# Fitting a minibinder to an acyl-CoA thioester hydrolase

How can a small protein hold a surface that mixes exposed strand backbone, oily side chains and charges of both signs? Each hydrogen bond must compete with water, and each side chain must suit its neighbours in both size and charge. Our target is an acyl-CoA thioester hydrolase from Alphaproteobacteria, and our binder has 63 residues.

Target: MTQQNKAILTHRSTVQQWECDHMGHLNVRNYMAKFDDAAWSFLAVLGINKAYFSERNGGVAAVDHHVTYQQELLPGDCVEIHSRLALFEGKKFKMVHVMSNAVTGAKVSQCELFGVHMDQKERRAVNFPDDILANAQPYLTSAQDVAAQ

Starting binder: SFAESIAEDVEENADDLARMLRMPGFDFDLESLEIEAYFDDDEGEETVDVRFKILVVPSDDDN

Folding the sequences together gives this model.
């Protein structure tokens, strides 16, 4: 049985030559593209997907990112992102995305993303619906775990 | 160096980096964009911390 640690796999890819800068390393733009892919993947797990936007007039916007770059990635490296929720309540959420080399297990980057839930009709931040909040609960870090960080 | 490569990429791609995770009907206020980068070289292990913040505003169009 796989141990439940509240983080889930949200992205896996192999670094391509065209994703790299002139130094031969993965470009910052493409670290961020992979983090963005992970964020949308997790939101879809929670029920915030294409149908949610069109049918429920809701969506999200990230307004604060903190990205740590720790190791370069080269063409041919396999990467994984595991994501967890640090906050998901009211109209606010925070995700933590950890990018690792899939072969060595080394942490290469991390993105802490803070965002808000928005209503298209009201054109402002609004609370998440109860069903979305309920979907998020299994993935939230306990108060004890957060304090220890 | 790795740190210099990251810093250059951030400066060259700031608009793209700031526009992640955006919903229809809202835009990011690019004039509000704040980017900070911090470089750390602790015993030969280079890391770069980048933070960017931006405000979300309703789109100007009628849609």
């Amino acid at each position: 049985m796989t141990q439940q640690n509240k983080a889930i796999l949200t992205h896996r890819s192999t670094v391509q030559q065209w994703e790299c800068d002139h130094m031969g390393h993965l470009n910052v733009r493409n670290y961020m593209a992979k983090f963005d892919d992970a964020a949308w993947s997790f939101l879809a797990v929670l029920g915030i997907n294409k149908a949610y936007f069109s049918e429920r007039n809701g969506g999200v916007a990230a307004v604060d990112h903190h990205v740590t770059y720790q190791q370069e990635l080269l063409p041919g490296d396999c990467v994984e992102i595991h994501s967890r929720l640090a906050l998901f309540e009211g109209k606010k959420f925070k995700m933590v995305h950890v990018m690792s080399n899939a072969v060595t297990g080394a942490k290469v980057s991390q993105c802490e993303l803070f965002g808000v839930h928005m209503d298209q009709k009201e054109r402002r931040a609004v609370n998440f619906p109860d069903d979305i909040l309920a979907n998020a609960q299994p993935y939230l870090t306990s108060a004890q775990d957060v304090a220890a960080q | 160096s790795f740190a210099e490569s990251i810093a250059e990429d951030v400066e060259e791609n700031a608009d793209d980096l700031a526009r992640m995770l955006r919903m229809p009907g809202f835009d990011f206020d690019l004039e509000s964009l704040e980017i900070e980068a911090y470089f750390d070289d602790d015993e030969g292990e280079e890391t770069v911390d980048v933070r960017f913040k931006i405000l979300v505003v309703p789109s100007d169009d009628d849609n």

All structures and outcomes here are a model's predictions, plausible but unverified by experiment.

The binder's first helix lies against target V28 and R29, and the following loop reaches toward target W40. Its second strand pairs with the target strand from V63 to Y69. Substitutions always refer to the binder, and each trial modifies the current lead, initially the starting design.

## The loop and the paired strand

Trial 1 makes L21A, F26Y and F52E. Is binding improved or set back?

Prediction: Set back, so the starting design stays. No reliable pose emerges. Binder L21 normally nestles among target W40, L43, V60, A62 and F93, a space alanine can hardly fill. Glutamate also brings a charge to where F52 meets target H65 and V67. Either could hurt, but their effects cannot be separated from that of F26Y.

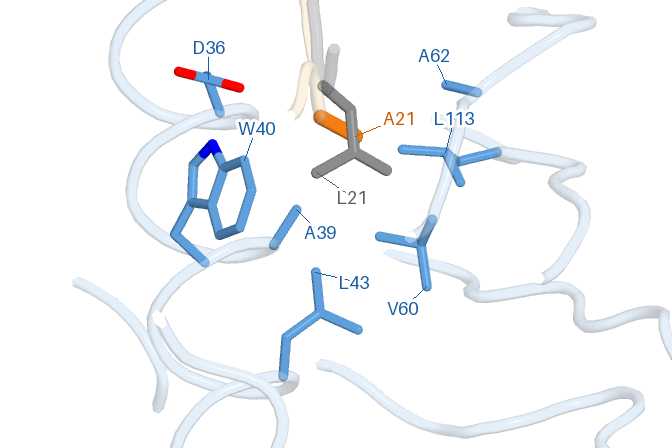
L21A near target W40, L43, V60 and A62, with the old side chain gray, the new one orange and target residues blue. Throughout, dashed lines are the polar contacts of just the one model drawn; the text goes by what most predictions agree on, which may be fewer bonds.

Trial 2 makes F2Y and F52W. Stronger or weaker?

Prediction: About equal, and neither is kept. Binder Y2 hydrogen-bonds to target Y31 and the Q71 backbone but stops packing against Y69 and Q70. Binder W52 adds contact with target M32 and a further bond to H65, while binder D9 loses its bond to the target V28 backbone. Gains and losses may cancel.

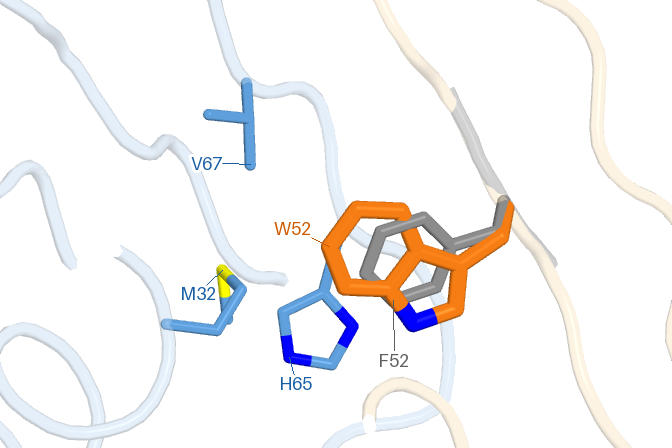
F52W beside target M32, H65 and V67.

Trial 3 makes F26Y, V50F and K53V. Should we prioritize this variant?

Prediction: No; binding falls, and we set it aside. The model cannot place it with confidence. Binder V50 sits in the paired strand against target Y69, where phenylalanine may be too bulky. Valine at 53 also removes a positive charge beside target D64. No single substitution can be blamed.

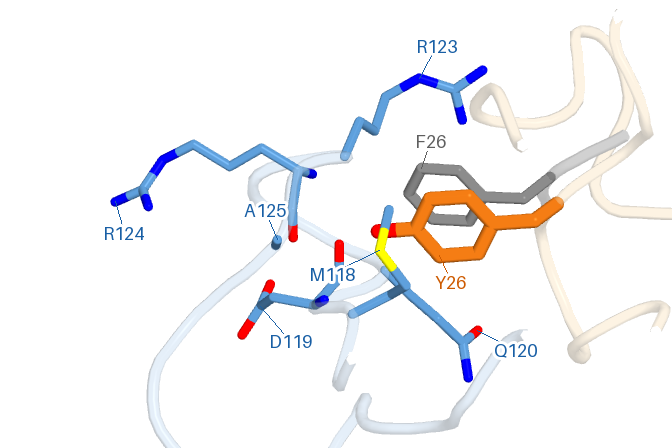
F26Y near target M118, D119, R123 and R124, with the variant laid onto the earlier design's pose.

Trial 4 makes M20S and F52L. Would you expect a less stable complex?

Prediction: No, it is likely stabilised, and this becomes the current lead. Binder M20 lies against target M32, F35 and D36; serine instead hydrogen-bonds to D36, plausibly a better match for a carboxylate. Binder L52 gives up target V67 but keeps its packing and backbone bond with H65, so an aromatic ring seems unnecessary there.

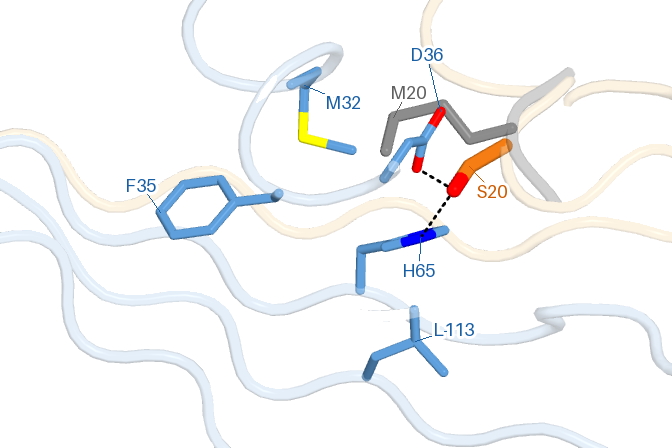
M20S among target M32, F35, D36 and H65.

## The helix and its flanking contacts

Trial 5 makes N13K, F26I and E46Q. An improvement or a regression?

Prediction: A large regression, so all are dropped. Binder N13 hydrogen-bonds to target R29; lysine loses that bond and sets one positive charge beside another. Binder I26 retains target Q120 but loses M118 and R123, perhaps for want of a broad, flat ring. Position 46 only grazes the target either way.

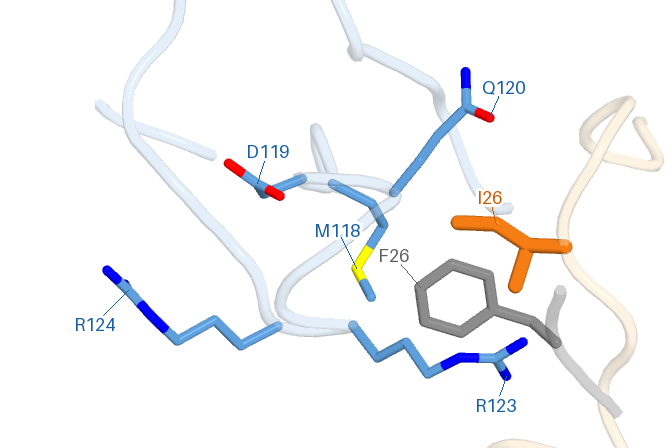
F26I beside target M118, Q120 and R123.

Trial 6 makes L17Y, R22D and V50I. Does binding strengthen or weaken?

Prediction: It weakens sharply, and the current lead stands. There is no dependable pose to inspect. Binder L17 fits against target V28 and M32, and V50 against target Y69, so enlarging them may crowd the interface. R22D also reverses a charge at the fringe of target W40.

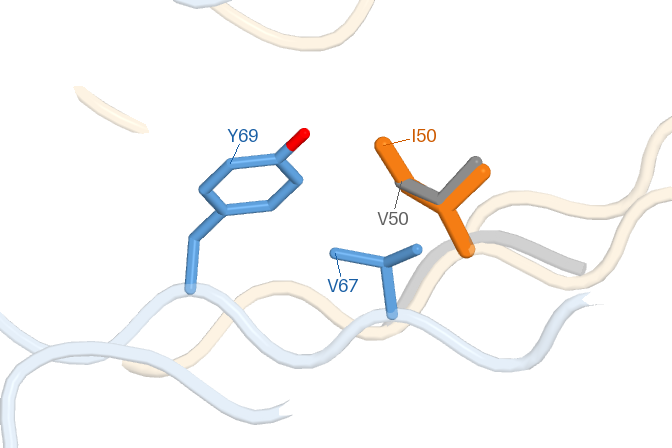
V50I next to target V67 and Y69.

Trial 7 makes D16E, M23V and I54V. Is this one worth making?

Prediction: Yes; binding rises, and all are carried forward. Binder D16 scarcely reaches target R29, whereas the longer glutamate packs against it and forms a salt bridge. Both valines preserve existing contacts: V23 with target G59, V60, M118 and Q120, and V54 with target V63. The salt bridge is the likeliest explanation, though it is not tested alone.

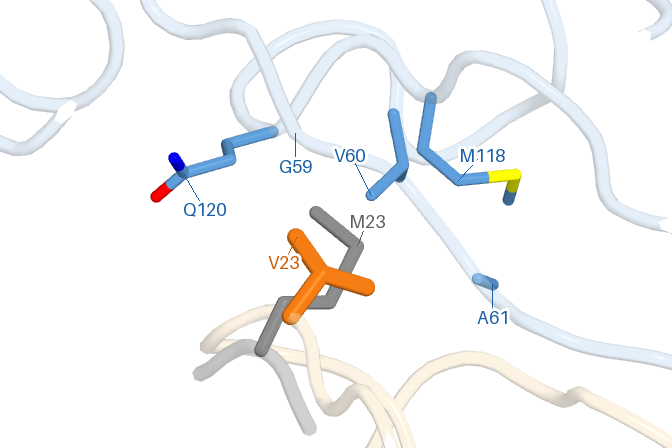
M23V near target G59, V60, M118 and Q120.

Trial 8 makes V10T, E45L and V48W. Do they destabilise the complex?

Prediction: Probably, and none is kept. Binder W48 gains packing on target Y69, but the more polar T10 largely loses target V28. Leucine cannot reproduce binder E45's hydrogen bonds to target Q70 and Q71. The added aromatic surface apparently fails to repay these losses.

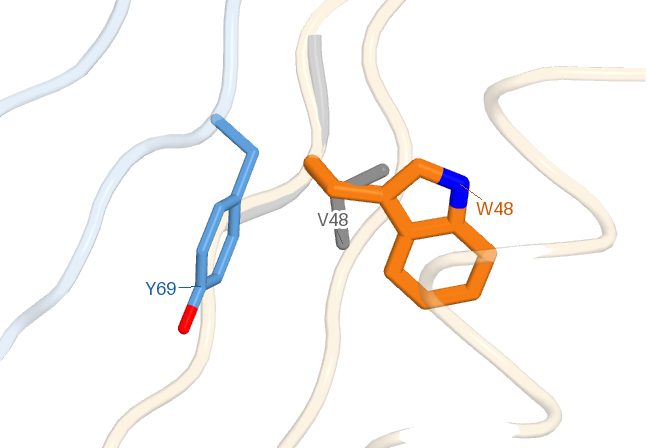
V48W beside target Y69.

Trial 9 makes I6A, V23H and E45D. Is this a step forward or back?

Prediction: A long step back, so the current lead remains. No convincing pose forms. Alanine is probably too small to span target V28 and Y69 as binder I6 does. Histidine brings a polar ring near target G59 and M118, and aspartate may fall short of target Q70 and Q71.

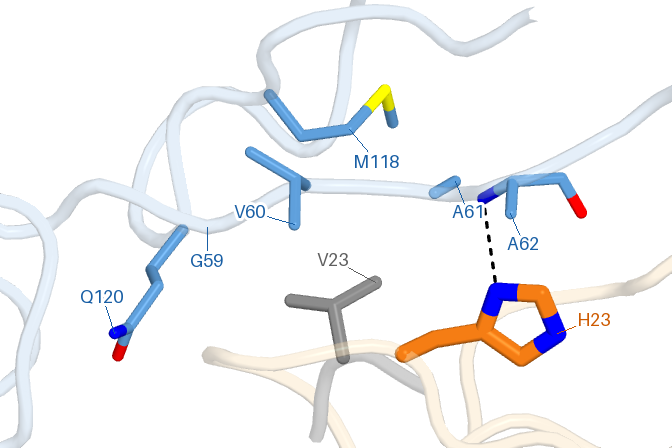
V23H near target G59, V60, M118 and Q120.

## Around target R123 and the interface rim

Trial 10 makes S5D, F26Y and E43T. Which word fits its binding, stronger or weaker?

Prediction: Stronger, and this is now the current lead. Binder Y26 keeps the ring against target M118 and R123, while its hydroxyl can reach the backbone of D119 and R124 to form hydrogen bonds. Binder D5 touches target M23 but sits near the like-charged D21, and T43 makes no lasting contact. Tyrosine looks the probable contributor, suggesting that its companions caused the setbacks in trials 1 and 3.

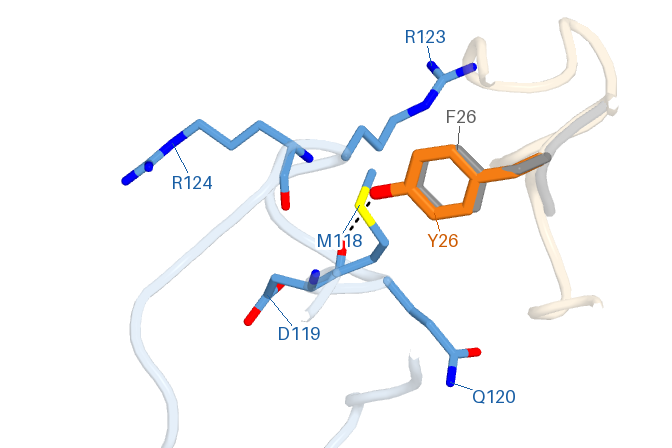
F26Y among target M118, D119, R123 and R124.

Trial 11 makes T47A and D61E. Does it deserve priority?

Prediction: Not particularly; binding is about unchanged, and neither is adopted. Binder A47 packs against target Q70, and E61 forms a salt bridge with target R123. Meanwhile binder E45 and D49 lose hydrogen bonds to target Q71 and T68, respectively. A new salt bridge need not mean a net gain.

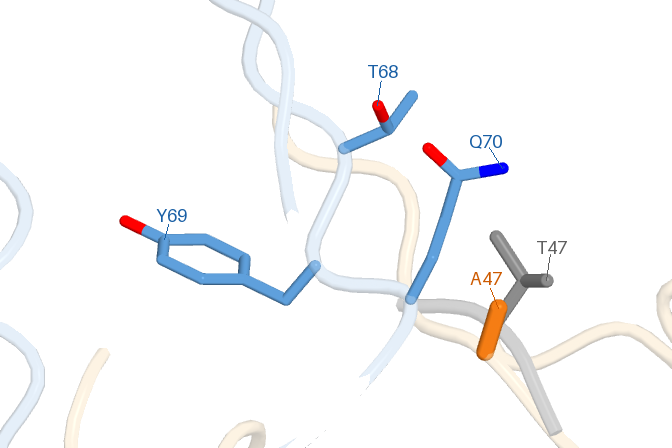
T47A beside target T68, Y69 and Q70.

Trial 12 makes Y26F and S59K. Should we expect the complex to loosen?

Prediction: Yes, so Y26 and S59 stay. Phenylalanine still packs against target M118 and R123 but cannot hydrogen-bond to the D119 and R124 backbone. Binder K59 keeps its backbone bond to target R123, though it brings like charges closer. The result supports a role for the hydroxyl without isolating it.

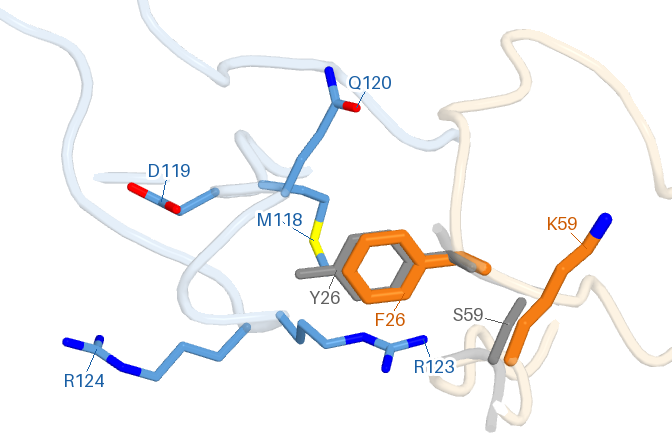
Y26F and S59K near target M118, D119, R123 and R124.

Trial 13 makes F28Q and D62S. Does binding advance or regress?

Prediction: It advances, and both join the current lead. Binder F28 rests on target A61, whereas glutamine only brushes A61 and A62. Binder position 62 has no persistent contact before or after. The contacts do not explain this gain.

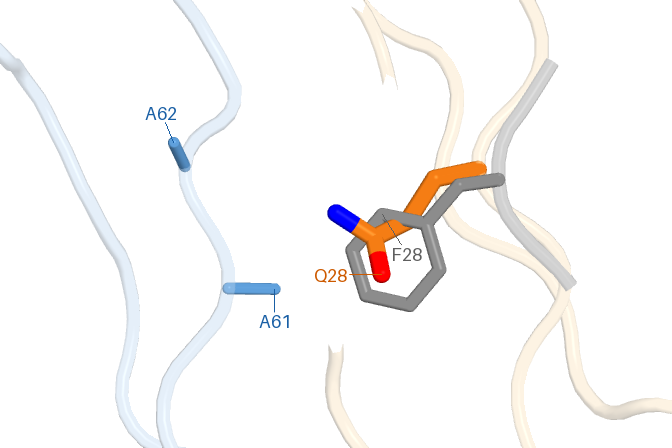
F28Q next to target A61 and A62.

## The helix and the first strand

Trial 14 makes I6T and Q28I. Tighter or looser?

Prediction: Much looser, and both are discarded. Binder T6 keeps target Y69 but loses V28, as does binder L17, which loses its own hold on V28. Binder I28 finds no steady partner. Together with trial 9, this suggests that position 6 needs a sizeable hydrophobic side chain.

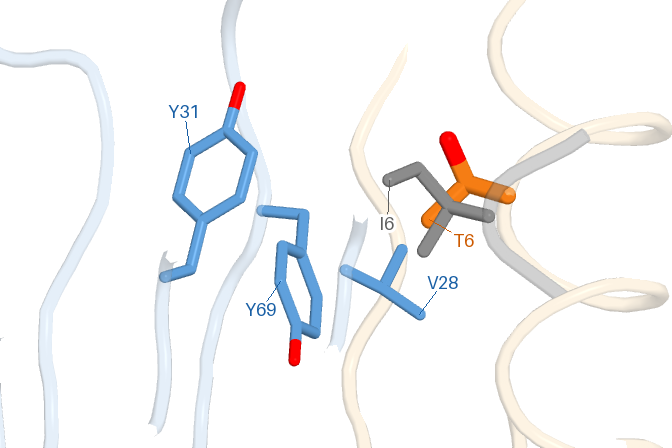
I6T among target V28, Y31 and Y69.

Trial 15 makes D9N and Y26R. Should it go on our shortlist?

Prediction: No; binding falls steeply, and the current lead holds. Asparagine removes the repulsion between binder D9 and target D21, but loses the hydrogen bond to the target V28 backbone. Binder R26 keeps its packing and its bond to target D119, yet loses the bond to R124 and puts positive charge beside R123. Both substitutions may contribute.

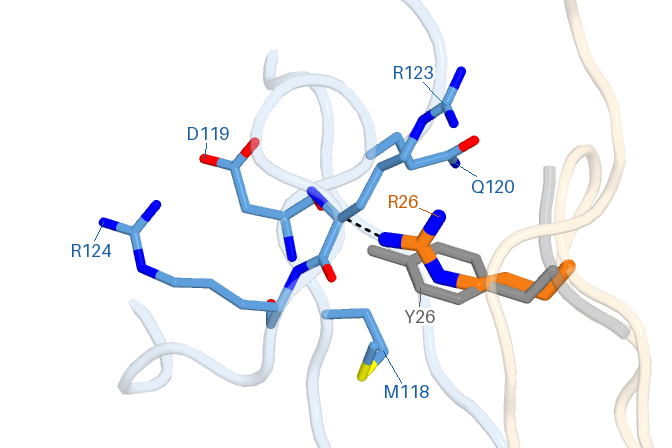
Y26R beside target M118, D119, R123 and R124.

Trial 16 makes F2Q, D5E and Y26L. Would you expect them to destabilise the complex?

Prediction: Yes, greatly, so none is retained. Binder Q2 hydrogen-bonds to target E72 but abandons Y69, Q70 and Q71. Binder D5 bonds to target H25 in the current lead; E5 instead lies near the like-charged E72. Binder L26 loses the whole contact around target R123. Both ends of the interface appear to suffer.

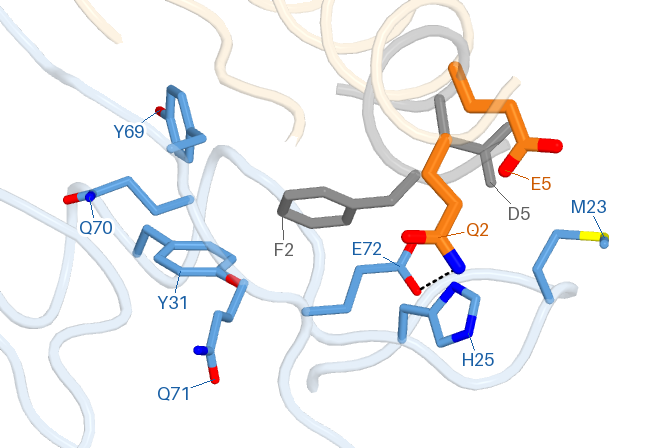
F2Q and D5E near target H25, Y69, Q70, Q71 and E72.

## What this target wants

The best design comes from trial 13 and is predicted to bind far better than the start. It carries S5D, D16E, M20S, M23V, F26Y, F28Q, E43T, F52L, I54V and D62S.

Final binder: SFAEDIAEDVEENADELARSLRVPGYDQDLESLEIEAYFDDDTGEETVDVRLKVLVVPSDDSN

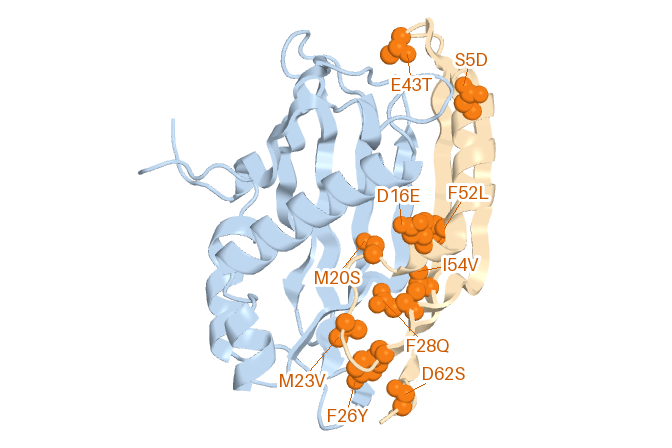
The final complex, with the target pale blue, the binder pale orange and side chains that differ from the start as orange spheres.

Because substitutions come in groups, the lessons for single positions are inferences. The predictions favor a binder strand whose positions 48, 50, 52 and 54 pair with the backbone of target Y69, V67, H65 and V63, using modest hydrophobic side chains. They favor an aromatic ring at binder position 2, hydrophobic I6, V10 and L17 around target V28, and L21 against target W40.

Among polar contacts, they favor binder D9 at the target V28 backbone, N13 and E16 at target R29, S20 at target D36, and E45 at target Q71. Binder position 26 does best as tyrosine, combining packing on target M118 and R123 with hydrogen bonds to the neighbouring backbone.

The predictions argue against shrinking binder I6 or L21, enlarging L17 or V50, replacing the ring at 26 with an aliphatic chain, and placing positive charge beside target R29 or R123.